The protein to be bound here is a GCN5 family acetyltransferase from Methylophilaceae, a member of a family of enzymes that transfer acetyl groups from acetyl-CoA, and the binder is a nanobody. The site poses a mixed chemical problem. Some of it is nonpolar, with a leucine, a tryptophan, a proline and a phenylalanine that would rather be covered than left in water. Between these lie a lysine, several glutamines and a serine, which lose their contacts with water when a binder covers them and need something in return. A binder must therefore supply greasy surface in some places and polar partners in others, within a few residues of each other. All structures and all changes in binding described below were computed with a structure prediction model; nothing was measured at the bench.

Target sequence: MLIQRLAQASDVPVLCALVNAAYRGETSRAGWTTEADLLTGVRTSERTIQALLARDDACILIGEDASGVMAASVCLEQHPEETGTVKLGMIAVSPLLQNRGYGKAMILAAEKLAVSQWAAQRAQMMVISLREELIAFYRRLGYQPTGETLPFPHQPDMWQPQVENMQLITLQKSLSSPFAT

Starting nanobody sequence: QVQLQESGGGLVQAGGSLRLSCAASGRTDSINVMGWFRQAPGKEREFVATIAIRAGYTYYTDSVKGRFTISRDNAKNTVYLQMNSLKPDDTAVYYCAAVSLQVSRYSVGDPEIYWGQGTQVTVSS

Structure prediction before any mutation:
Amino acid sequence: MLIQRLAQASDVPVLCALVNAAYRGETSRAGWTTEADLLTGVRTSERTIQALLARDDACILIGEDASGVMAASVCLEQHPEETGTVKLGMIAVSPLLQNRGYGKAMILAAEKLAVSQWAAQRAQMMVISLREELIAFYRRLGYQPTGETLPFPHQPDMWQPQVENMQLITLQKSLSSPFAT
Amino acid sequence: QVQLQESGGGLVQAGGSLRLSCAASGRTDSINVMGWFRQAPGKEREFVATIAIRAGYTYYTDSVKGRFTISRDNAKNTVYLQMNSLKPDDTAVYYCAAVSLQVSRYSVGDPEIYWGQGTQVTVSS
Repeated sequence: MLIQRLAQASDVPVLCALVNAAYRGETSRAGWTTEADLLTGVRTSERTIQALLARDDACILIGEDASGVMAASVCLEQHPEETGTVKLGMIAVSPLLQNRGYGKAMILAAEKLAVSQWAAQRAQMMVISLREELIAFYRRLGYQPTGETLPFPHQPDMWQPQVENMQLITLQKSLSSPFAT
Repeated sequence: QVQLQESGGGLVQAGGSLRLSCAASGRTDSINVMGWFRQAPGKEREFVATIAIRAGYTYYTDSVKGRFTISRDNAKNTVYLQMNSLKPDDTAVYYCAAVSLQVSRYSVGDPEIYWGQGTQVTVSS
């Protein structure tokens, strides 16, 4: 069971380490799924996380275990153009704390938070098209492809692709009313 | 806790207008979402409109789009429903609702839902 709270500035170094450990390098191979064979480098930076925390239209949800260890996180951002849509990103579960349902729990908590805080009507996420097991996991949670694809972003300061034809696909889920019982 | 009081209901001829108000009192600092529902005789309560209090985003059921406008006055902790071009099918008891969410540096709480007592709107032909 995770205790959930919003990230604060003091969390930035630990949060950055969690996200990068979950997505990249050898530590991510022990985890949920990994990008270690798709990309070198880092998934995020402390500067990126600080910028997210400074926004009024974004927040980062943290899950801590009973010992107070940061086990999981989800970034929530209001969609800049599509009213009523929340974007979920940097969804991370500690590679050392896998197979405990934390990924599902955090996504459902982020959906509930977006609905209760922003009256969000839809949740979206962007997933590397080659991560088939991760896409299947999100589909089991009710997310469906929208048909939209984008090329994977070019950010050489942070990462280098290791394979060709990486695209981001958009998955979307309709959210229940904040007034549903 | 949170108390909601609706006002502004009444009898109006088809094509007319009414403005409903919902004043919130009590612990209002944790209210993030407010909305309106309605229940006609013999029918289930149905969603009408909602507003995200701080973000200002609004959402409407299809049958009221273009005719109803939800708005807020945060200084008065009050939400309004401006109902124009009213139809007999809009006849119902209208309920105000609010979602409260406690967020602190230590935890995100569970949402709590509060309901008003309702105000009758009757649209005659």

Residues are numbered sequentially along each chain, not by an antibody scheme. In the starting model the nanobody's third loop, CDR3, did much of the work. Its Val103 and Val108 lay against the target's Leu6, on a strand near the N-terminus, while its Asp110 formed a salt bridge with the target's Lys112, on a helix. CDR1 and CDR2 covered the rest of that helix and neighbouring loops. The target's Phe179, near the C-terminus, sat among the binder's Val33, Phe37, Ala97, Val99 and Ile113.

## Trial 1: V99F

For the V99F variant, binding to the target probably deteriorated, and by a wide margin, so the starting design remained the best design so far. Val99, in CDR3, had rested against the target's Ser116, Pro178 and Phe179. With phenylalanine there, the model could no longer place the nanobody with confidence, which leaves no new contacts to compare. Phenylalanine is nonpolar like valine but considerably larger, so the likeliest reason is a lack of room.

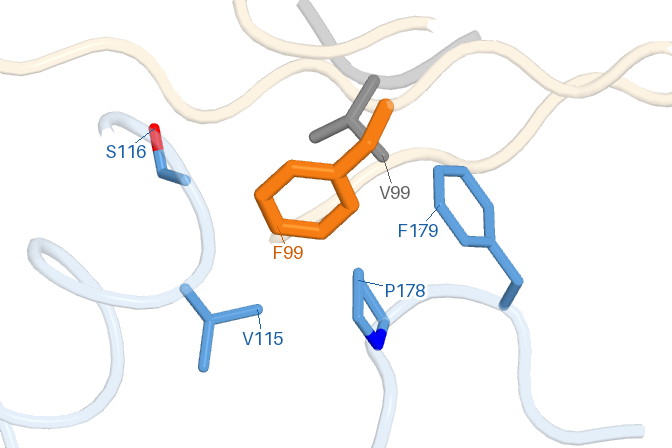
Close-up of V99F, with the old side chain in gray, the new one in orange and the target's Val115, Ser116, Pro178 and Phe179 in blue. Here and below, any dashes link polar atoms that lie close in one sampled model; the discussion ignores those that don't recur across predictions.

## Trial 2: V103A

When V103A was applied to the starting design, contact with the target was predicted to strengthen plainly, and the substitution was carried forward. Val103, in CDR3, had packed against the target's Leu6, and the smaller Ala103 still did. The gains appeared around it: the backbone of the binder's Ser104 now hydrogen-bonded with the backbone of Leu6, Arg105 formed a hydrogen bond to the target's Gln8, and Val108 also reached Gln4. A plausible inference is that the smaller side chain let this stretch of the loop settle closer to the target's strand.

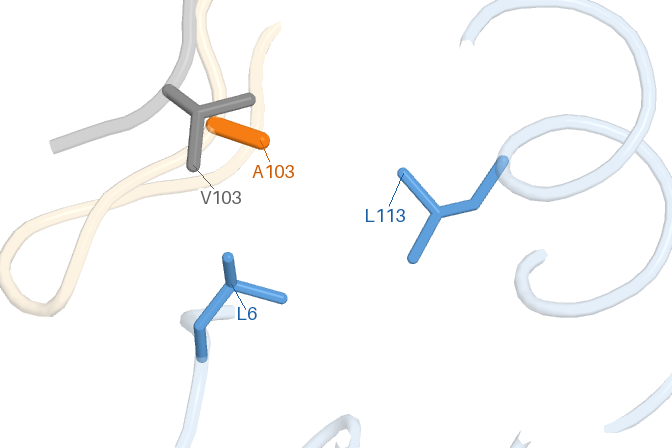
Close-up of V103A beside the target's Leu6 and Leu113.

## Trial 3: R105D

When R105D was put into the binder, predicted affinity for the target fell heavily, and the best design so far kept its arginine. Arg105, in CDR3, had both packed against the target's Gln8 and hydrogen-bonded to it. The aspartate variant gave no trustworthy placement, so its own contacts cannot be read. Aspartate is much shorter than arginine and carries the opposite charge; either difference could have cost the contact with Gln8, and this trial does not separate them.

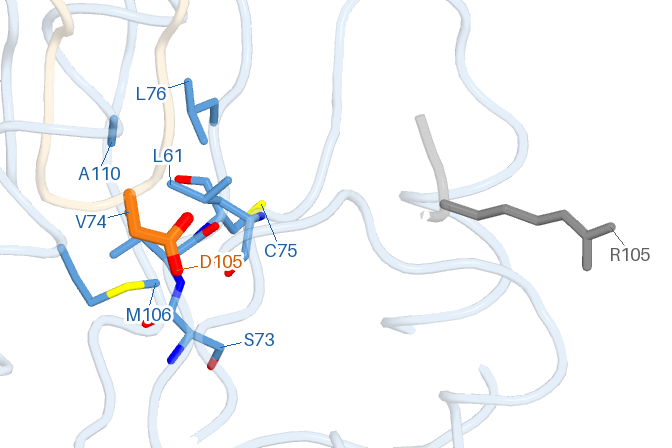
Close-up of R105D, laid onto the earlier design's pose, with the target's Leu61, Ser73, Val74, Cys75, Leu76, Met106 and Ala110.

## Trial 4: A103W

Once the A103W variant was considered, binding of the nanobody to the target was expected to decrease greatly relative to the best design so far, which therefore kept Ala103. That alanine, introduced in Trial 2, packed against the target's Leu6. Tryptophan, the bulkiest of the natural side chains, left the model without a dependable arrangement of the two proteins. Its nonpolar character should suit a leucine, so size is the more likely obstacle at this point in CDR3.

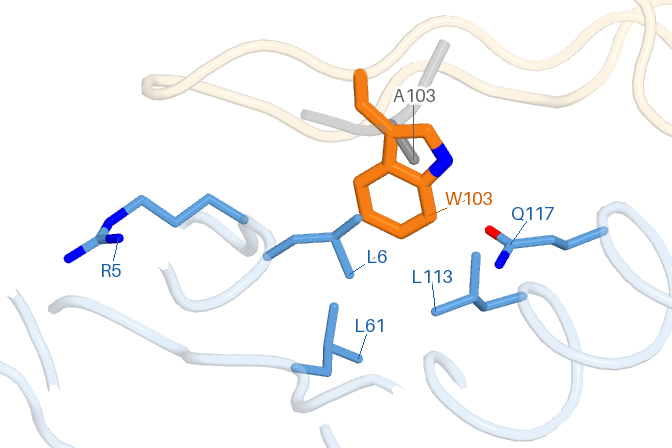
Close-up of A103W with the target's Arg5, Leu6, Leu61, Leu113 and Gln117.

## Trial 5: S104P

For the S104P variant, binding to the target probably deteriorated severely, and Ser104 stayed in place. This CDR3 residue worked through its backbone, which hydrogen-bonded with the backbone of the target's Leu6. After the substitution the predicted complex lost its definition, and no contact could be assigned to Pro104. Proline lacks the backbone N–H that other residues have and also stiffens the chain, so it is a poor candidate for a position whose main role is a backbone hydrogen bond.

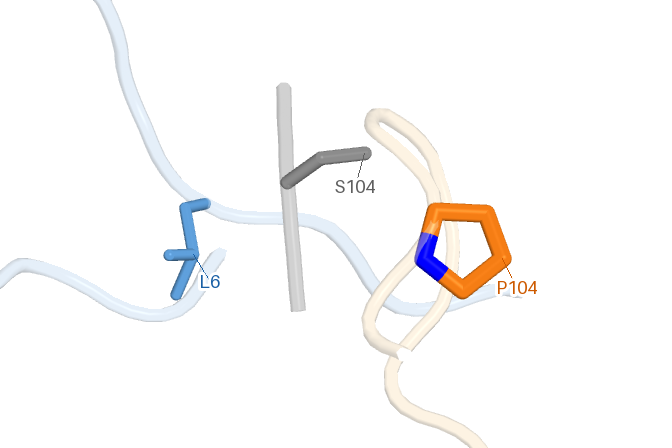
Close-up of S104P, laid onto the earlier design's pose, with the target's Leu6.

## Trial 6: A55V

When A55V was applied, contact with the target was again predicted to strengthen plainly, and Val55 joined Ala103 in the best design so far. Ala55, in CDR2, had come only marginally near the target's Gln78. Valine instead packed against the target's Trp118. Both residues are nonpolar, but valine is larger, and the extra surface laid against a broad aromatic side chain offers a reasonable explanation for the gain.

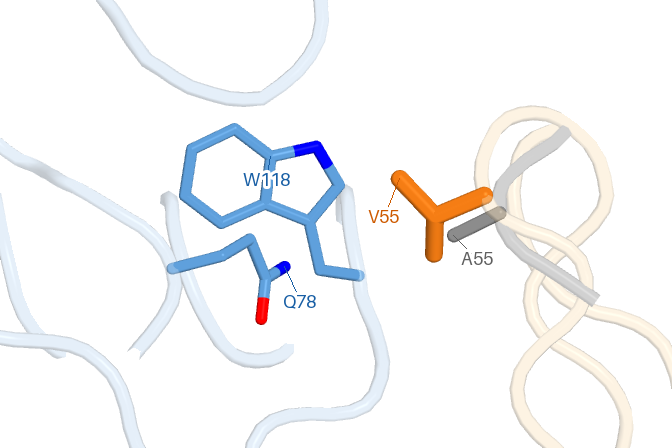
Close-up of A55V with the target's Gln78 and Trp118.

## Trial 7: L101Q

When L101Q was put into the binder, predicted affinity for the target held at about the same level, and the best design so far kept its leucine. Leu101, in CDR3, packed against the target's Ser116. Gln101 kept that contact and added a hydrogen bond to the target's Gln117, to which the binder's Asn32 also formed one. In the same model Pro111 no longer packed against Ser116. The polar gains may simply have been offset by the nonpolar surface given up.

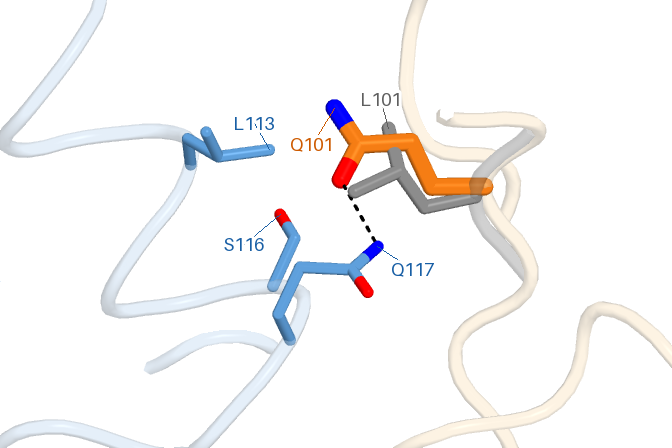
Close-up of L101Q with the target's Leu113, Ser116 and Gln117.

## Trial 8: V33T

Once the V33T variant was considered, binding of the nanobody to the target was expected to decrease greatly relative to the best design so far, so Val33 was retained. This CDR1 residue had packed against the target's Ala119 and Phe179. Threonine kept Phe179, exchanged Ala119 for Pro178, and its side chain hydrogen-bonded to the backbone of Ser116. Elsewhere, Tyr57 gained a hydrogen bond to Gln78 and Val108 reached Leu61, while Asp110 lost its salt bridge with Lys112. Threonine is close to valine in size but polar, which may suit these nonpolar neighbours less well. Even so, the listed contacts do not account for so large a drop.

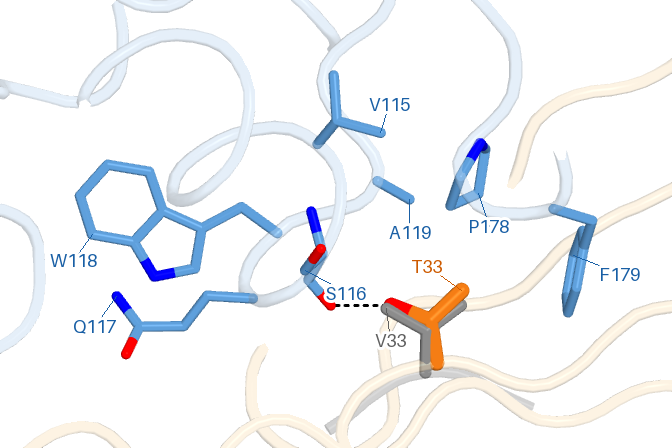
Close-up of V33T with the target's Val115, Ser116, Gln117, Trp118, Ala119, Pro178 and Phe179.

## Trial 9: Y57N

For the Y57N variant, binding to the target probably persisted unchanged, or nearly so, and the best design so far went on with its tyrosine. Tyr57, in CDR2, packed against the target's Gln78 and Thr83. The smaller asparagine still packed against Thr83, but met Gln78 through a hydrogen bond. It seems that a polar contact with this glutamine can stand in for the tyrosine's broader surface.

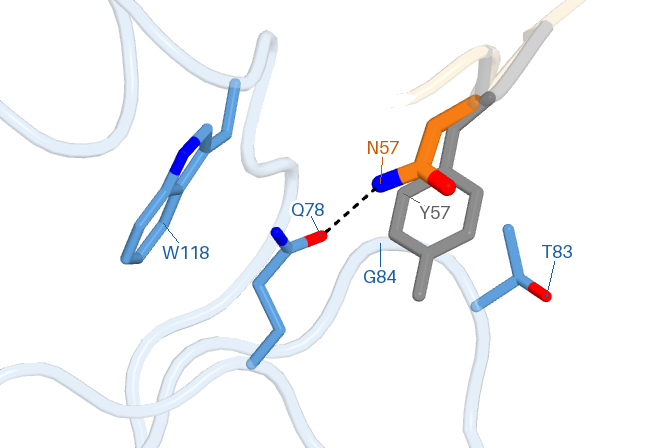
Close-up of Y57N with the target's Gln78, Thr83, Gly84 and Trp118.

## Trial 10: M34F

When M34F was applied, contact with the target was predicted to persist at about the same strength, and Met34 was kept. This CDR1 residue only grazed the target's Phe179, and the phenylalanine did no more. Some neighbours shifted: Val55 packed against the target's Gln78, and Tyr57 against Gly84 and Ala119. These additions brought no clear predicted benefit. Since residue 34 itself had so little contact with the target, a change in its side chain had little there to alter.

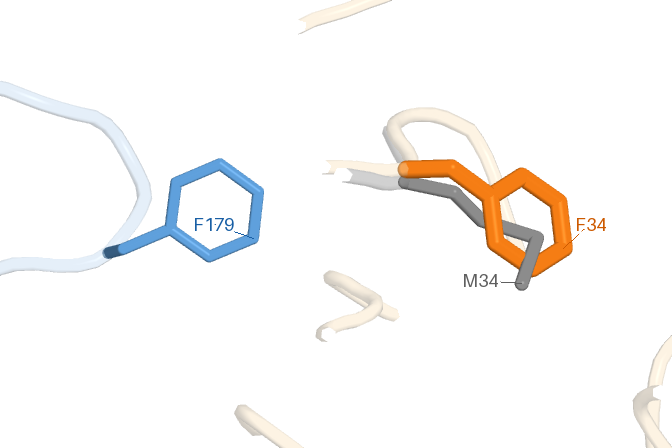
Close-up of M34F with the target's Phe179.

## Trial 11: D110Q

When D110Q was put into the binder, predicted affinity for the target held roughly steady, and Asp110 remained in the best design so far. In CDR3, this aspartate formed a salt bridge with the target's Lys112, negative charge against positive. Glutamine has no charge, yet it kept hold of the lysine through a hydrogen bond. The inference is that a polar partner for Lys112 may be enough here, with or without the opposite charge.

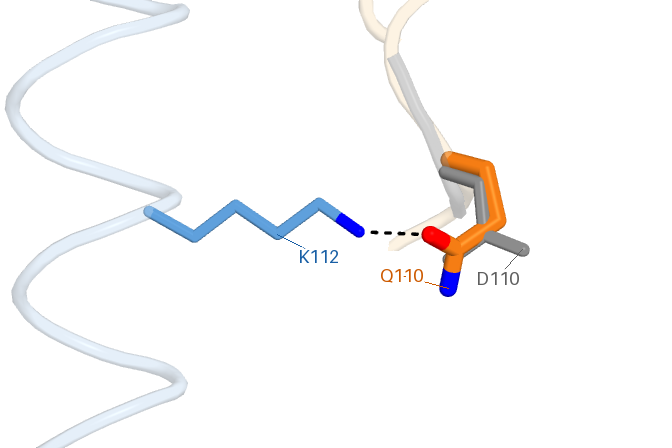
Close-up of D110Q with the target's Lys112.

## Trial 12: R54K

Once the R54K variant was considered, binding of the nanobody to the target was expected to stay about level with the best design so far, which kept its arginine. Arg54, in CDR2, lay at the margin of the target's Asp56 and Gln117. Lysine retained only the slight approach to Asp56, while the distant Ile113 of the binder picked up packing against the target's Thr181. Both side chains are long and positively charged, so a similar result at such a lightly used position is unsurprising.

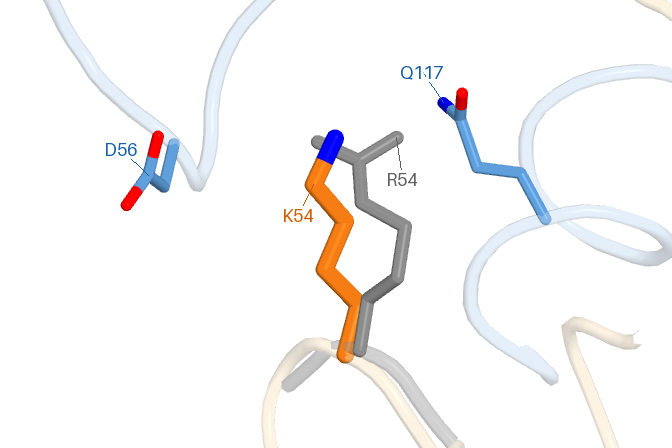
Close-up of R54K with the target's Asp56 and Gln117.

## Trial 13: L101N

For the L101N variant, binding to the target probably deteriorated, plainly though not drastically, and Leu101 stayed. Asparagine still packed against the target's Ser116 and added a hydrogen bond to it, so the contact list alone would not foretell a loss. Asparagine is shorter than both leucine and the glutamine of Trial 7, and it did not form the glutamine's hydrogen bond to Gln117. Reduced reach is a possible reason, but only a tentative one.

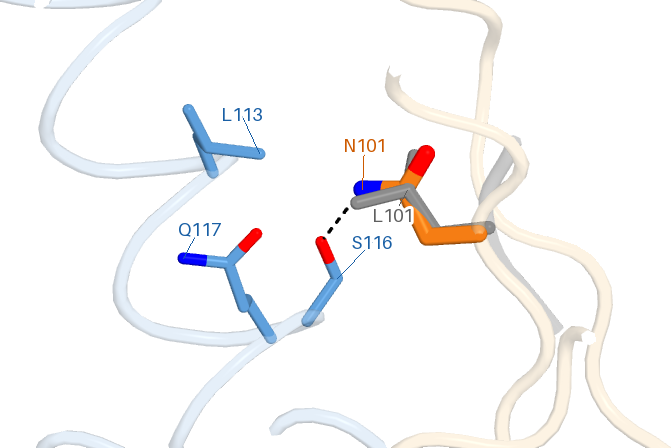
Close-up of L101N with the target's Leu113, Ser116 and Gln117.

## Trial 14: D110N

When D110N was applied, contact with the target was predicted to persist with little change, and the best design so far again kept its aspartate. Asparagine nearly matches aspartate in size but carries no charge. It replaced the salt bridge with the target's Lys112 by a hydrogen bond, just as the longer glutamine had done in Trial 11. Together the two variants suggest that a neutral polar side chain can serve this lysine about as well.

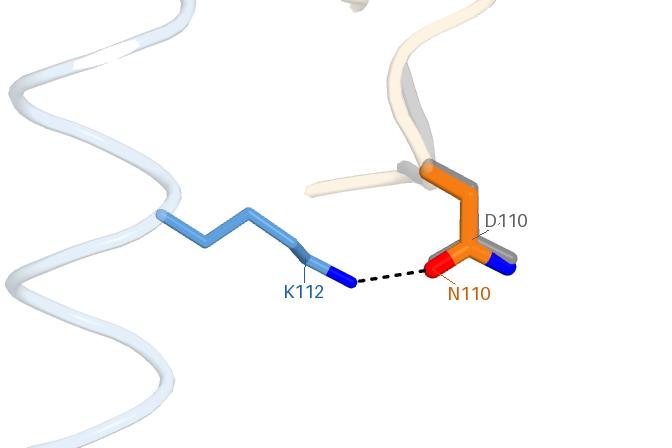
Close-up of D110N with the target's Lys112.

## Trial 15: R105K

When R105K was put into the binder, predicted affinity for the target held about where it was, and Arg105 was retained. In the best design so far this arginine packed against the target's Gln8, and the lysine did the same. The two side chains share length and positive charge, the features that the aspartate of Trial 3 lacked. That likeness probably explains why one could replace the other.

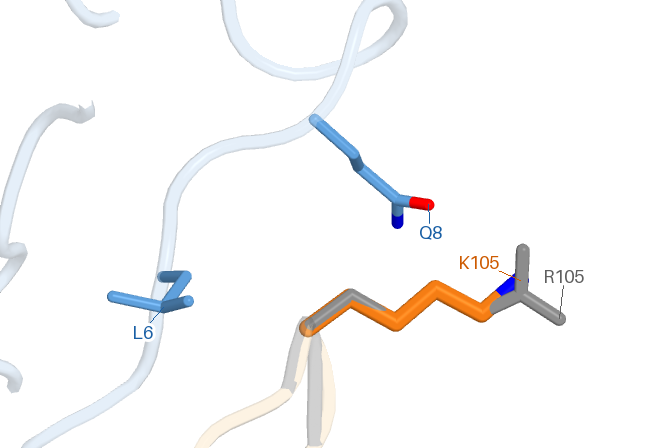
Close-up of R105K with the target's Leu6 and Gln8.

## Trial 16: M34Q

Once the M34Q variant was considered, binding of the nanobody to the target was expected to stay about level with the best design so far, and Met34 was left in place. Glutamine, like methionine, made only a glancing approach to the target's Phe179. Here a polar side chain replaced a nonpolar one, whereas Trial 10 had brought in an aromatic ring. That neither mattered much fits a position on the fringe of the contact.

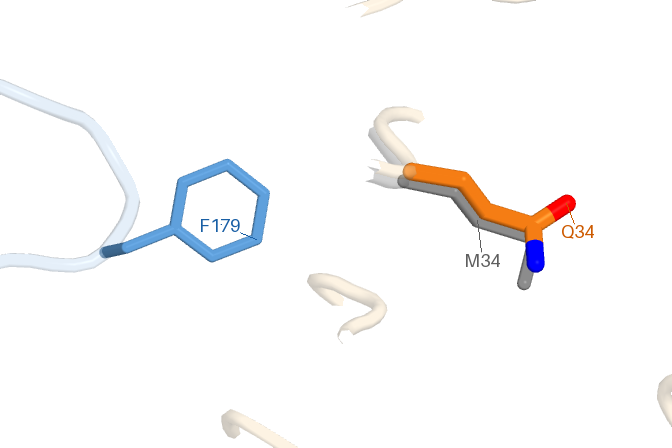
Close-up of M34Q with the target's Phe179.

## Trial 17: A103V

For the A103V variant, binding to the target probably deteriorated to a plain degree, so Ala103 held its place. This substitution restored the starting residue, now in the presence of Val55. Val103 still packed against the target's Leu6, but the backbone hydrogen bond between the binder's Ser104 and Leu6 disappeared. That was the same bond that had appeared in Trial 2, so valine's extra bulk probably works against it.

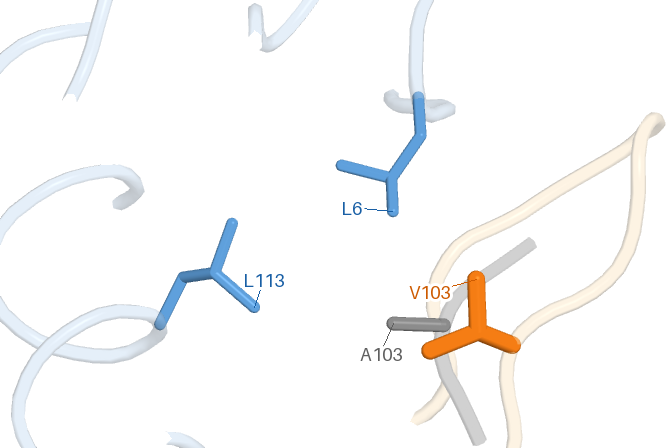
Close-up of A103V with the target's Leu6 and Leu113.

## Trial 18: A97Y

When A97Y was applied, contact with the target was predicted to weaken greatly, and Ala97 was kept. This small CDR3 residue packed against the target's Phe179, and so did the tyrosine, but the binder's Val33 and Val99 both lost their packing on that phenylalanine. There were gains too: Tyr59 hydrogen-bonded to the backbone of Gly84, Val108 packed against Leu61, and Ile113 against Pro178. They evidently did not compensate. The large ring probably crowded out its neighbours around Phe179.

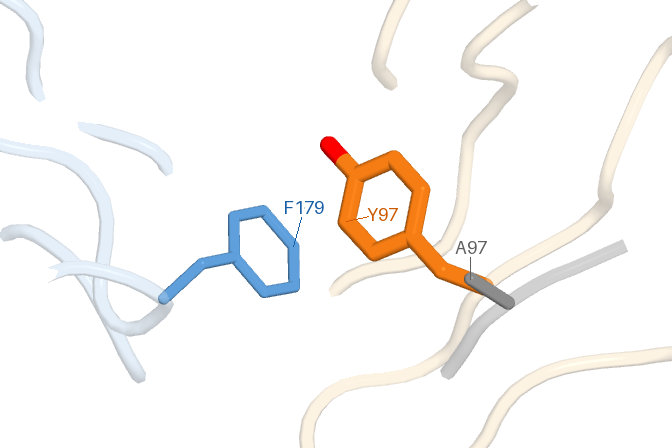
Close-up of A97Y with the target's Phe179.

## The resulting design

The overall best was the design that left Trial 6, carrying V103A and A55V. Its predicted binding was far better than that of the starting nanobody, and the model placed it with confidence.

Final nanobody sequence: QVQLQESGGGLVQAGGSLRLSCAASGRTDSINVMGWFRQAPGKEREFVATIAIRVGYTYYTDSVKGRFTISRDNAKNTVYLQMNSLKPDDTAVYYCAAVSLQASRYSVGDPEIYWGQGTQVTVSS

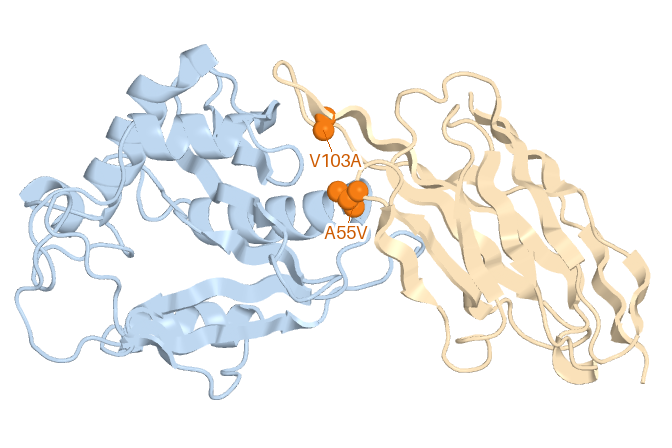
The whole final complex, with the target in pale blue, the binder in pale orange and the side chains that differ from the start as orange spheres.

## What this target wants from a binder

The predictions favor a CDR3 that lies close along the target's N-terminal strand. At position 103 that means a small side chain: alanine was preferred to valine, and tryptophan fared far worse. Next to it, residue 104 should keep its backbone free to pair with Leu6, which argues against proline. Position 105 favors a long, positively charged side chain beside Gln8; arginine and lysine were about equal, and aspartate is to be avoided.

Around the target's Phe179, the predictions favor modest nonpolar side chains, shared among several positions: valine at 33 and 99, and alanine at 97. The larger aromatics tried at 97 and 99 were strongly disfavored, as was threonine at 33, though the reason for that last result is less certain. In CDR2, valine at 55 is favored over alanine, apparently because it covers Trp118.

The polar parts of the site look more forgiving. Lys112 wants a polar partner at position 110, where aspartate, asparagine and glutamine performed alike. Position 57 can carry tyrosine or asparagine, since each meets Gln78 and Thr83 in its own way. At 101, leucine and glutamine were about equal and asparagine was worse, so a new hydrogen bond does not guarantee a gain. Positions 34 and 54 lie at the edge, and the substitutions tried there changed little.

Other modelled contacts, such as those of Val108 with the strand and Pro111 with the helix, were never varied, so their importance remains open. The broad lesson is one of fit: the predictions favor added nonpolar surface where there is room for it, as beside Trp118, and small side chains where the two proteins already lie close.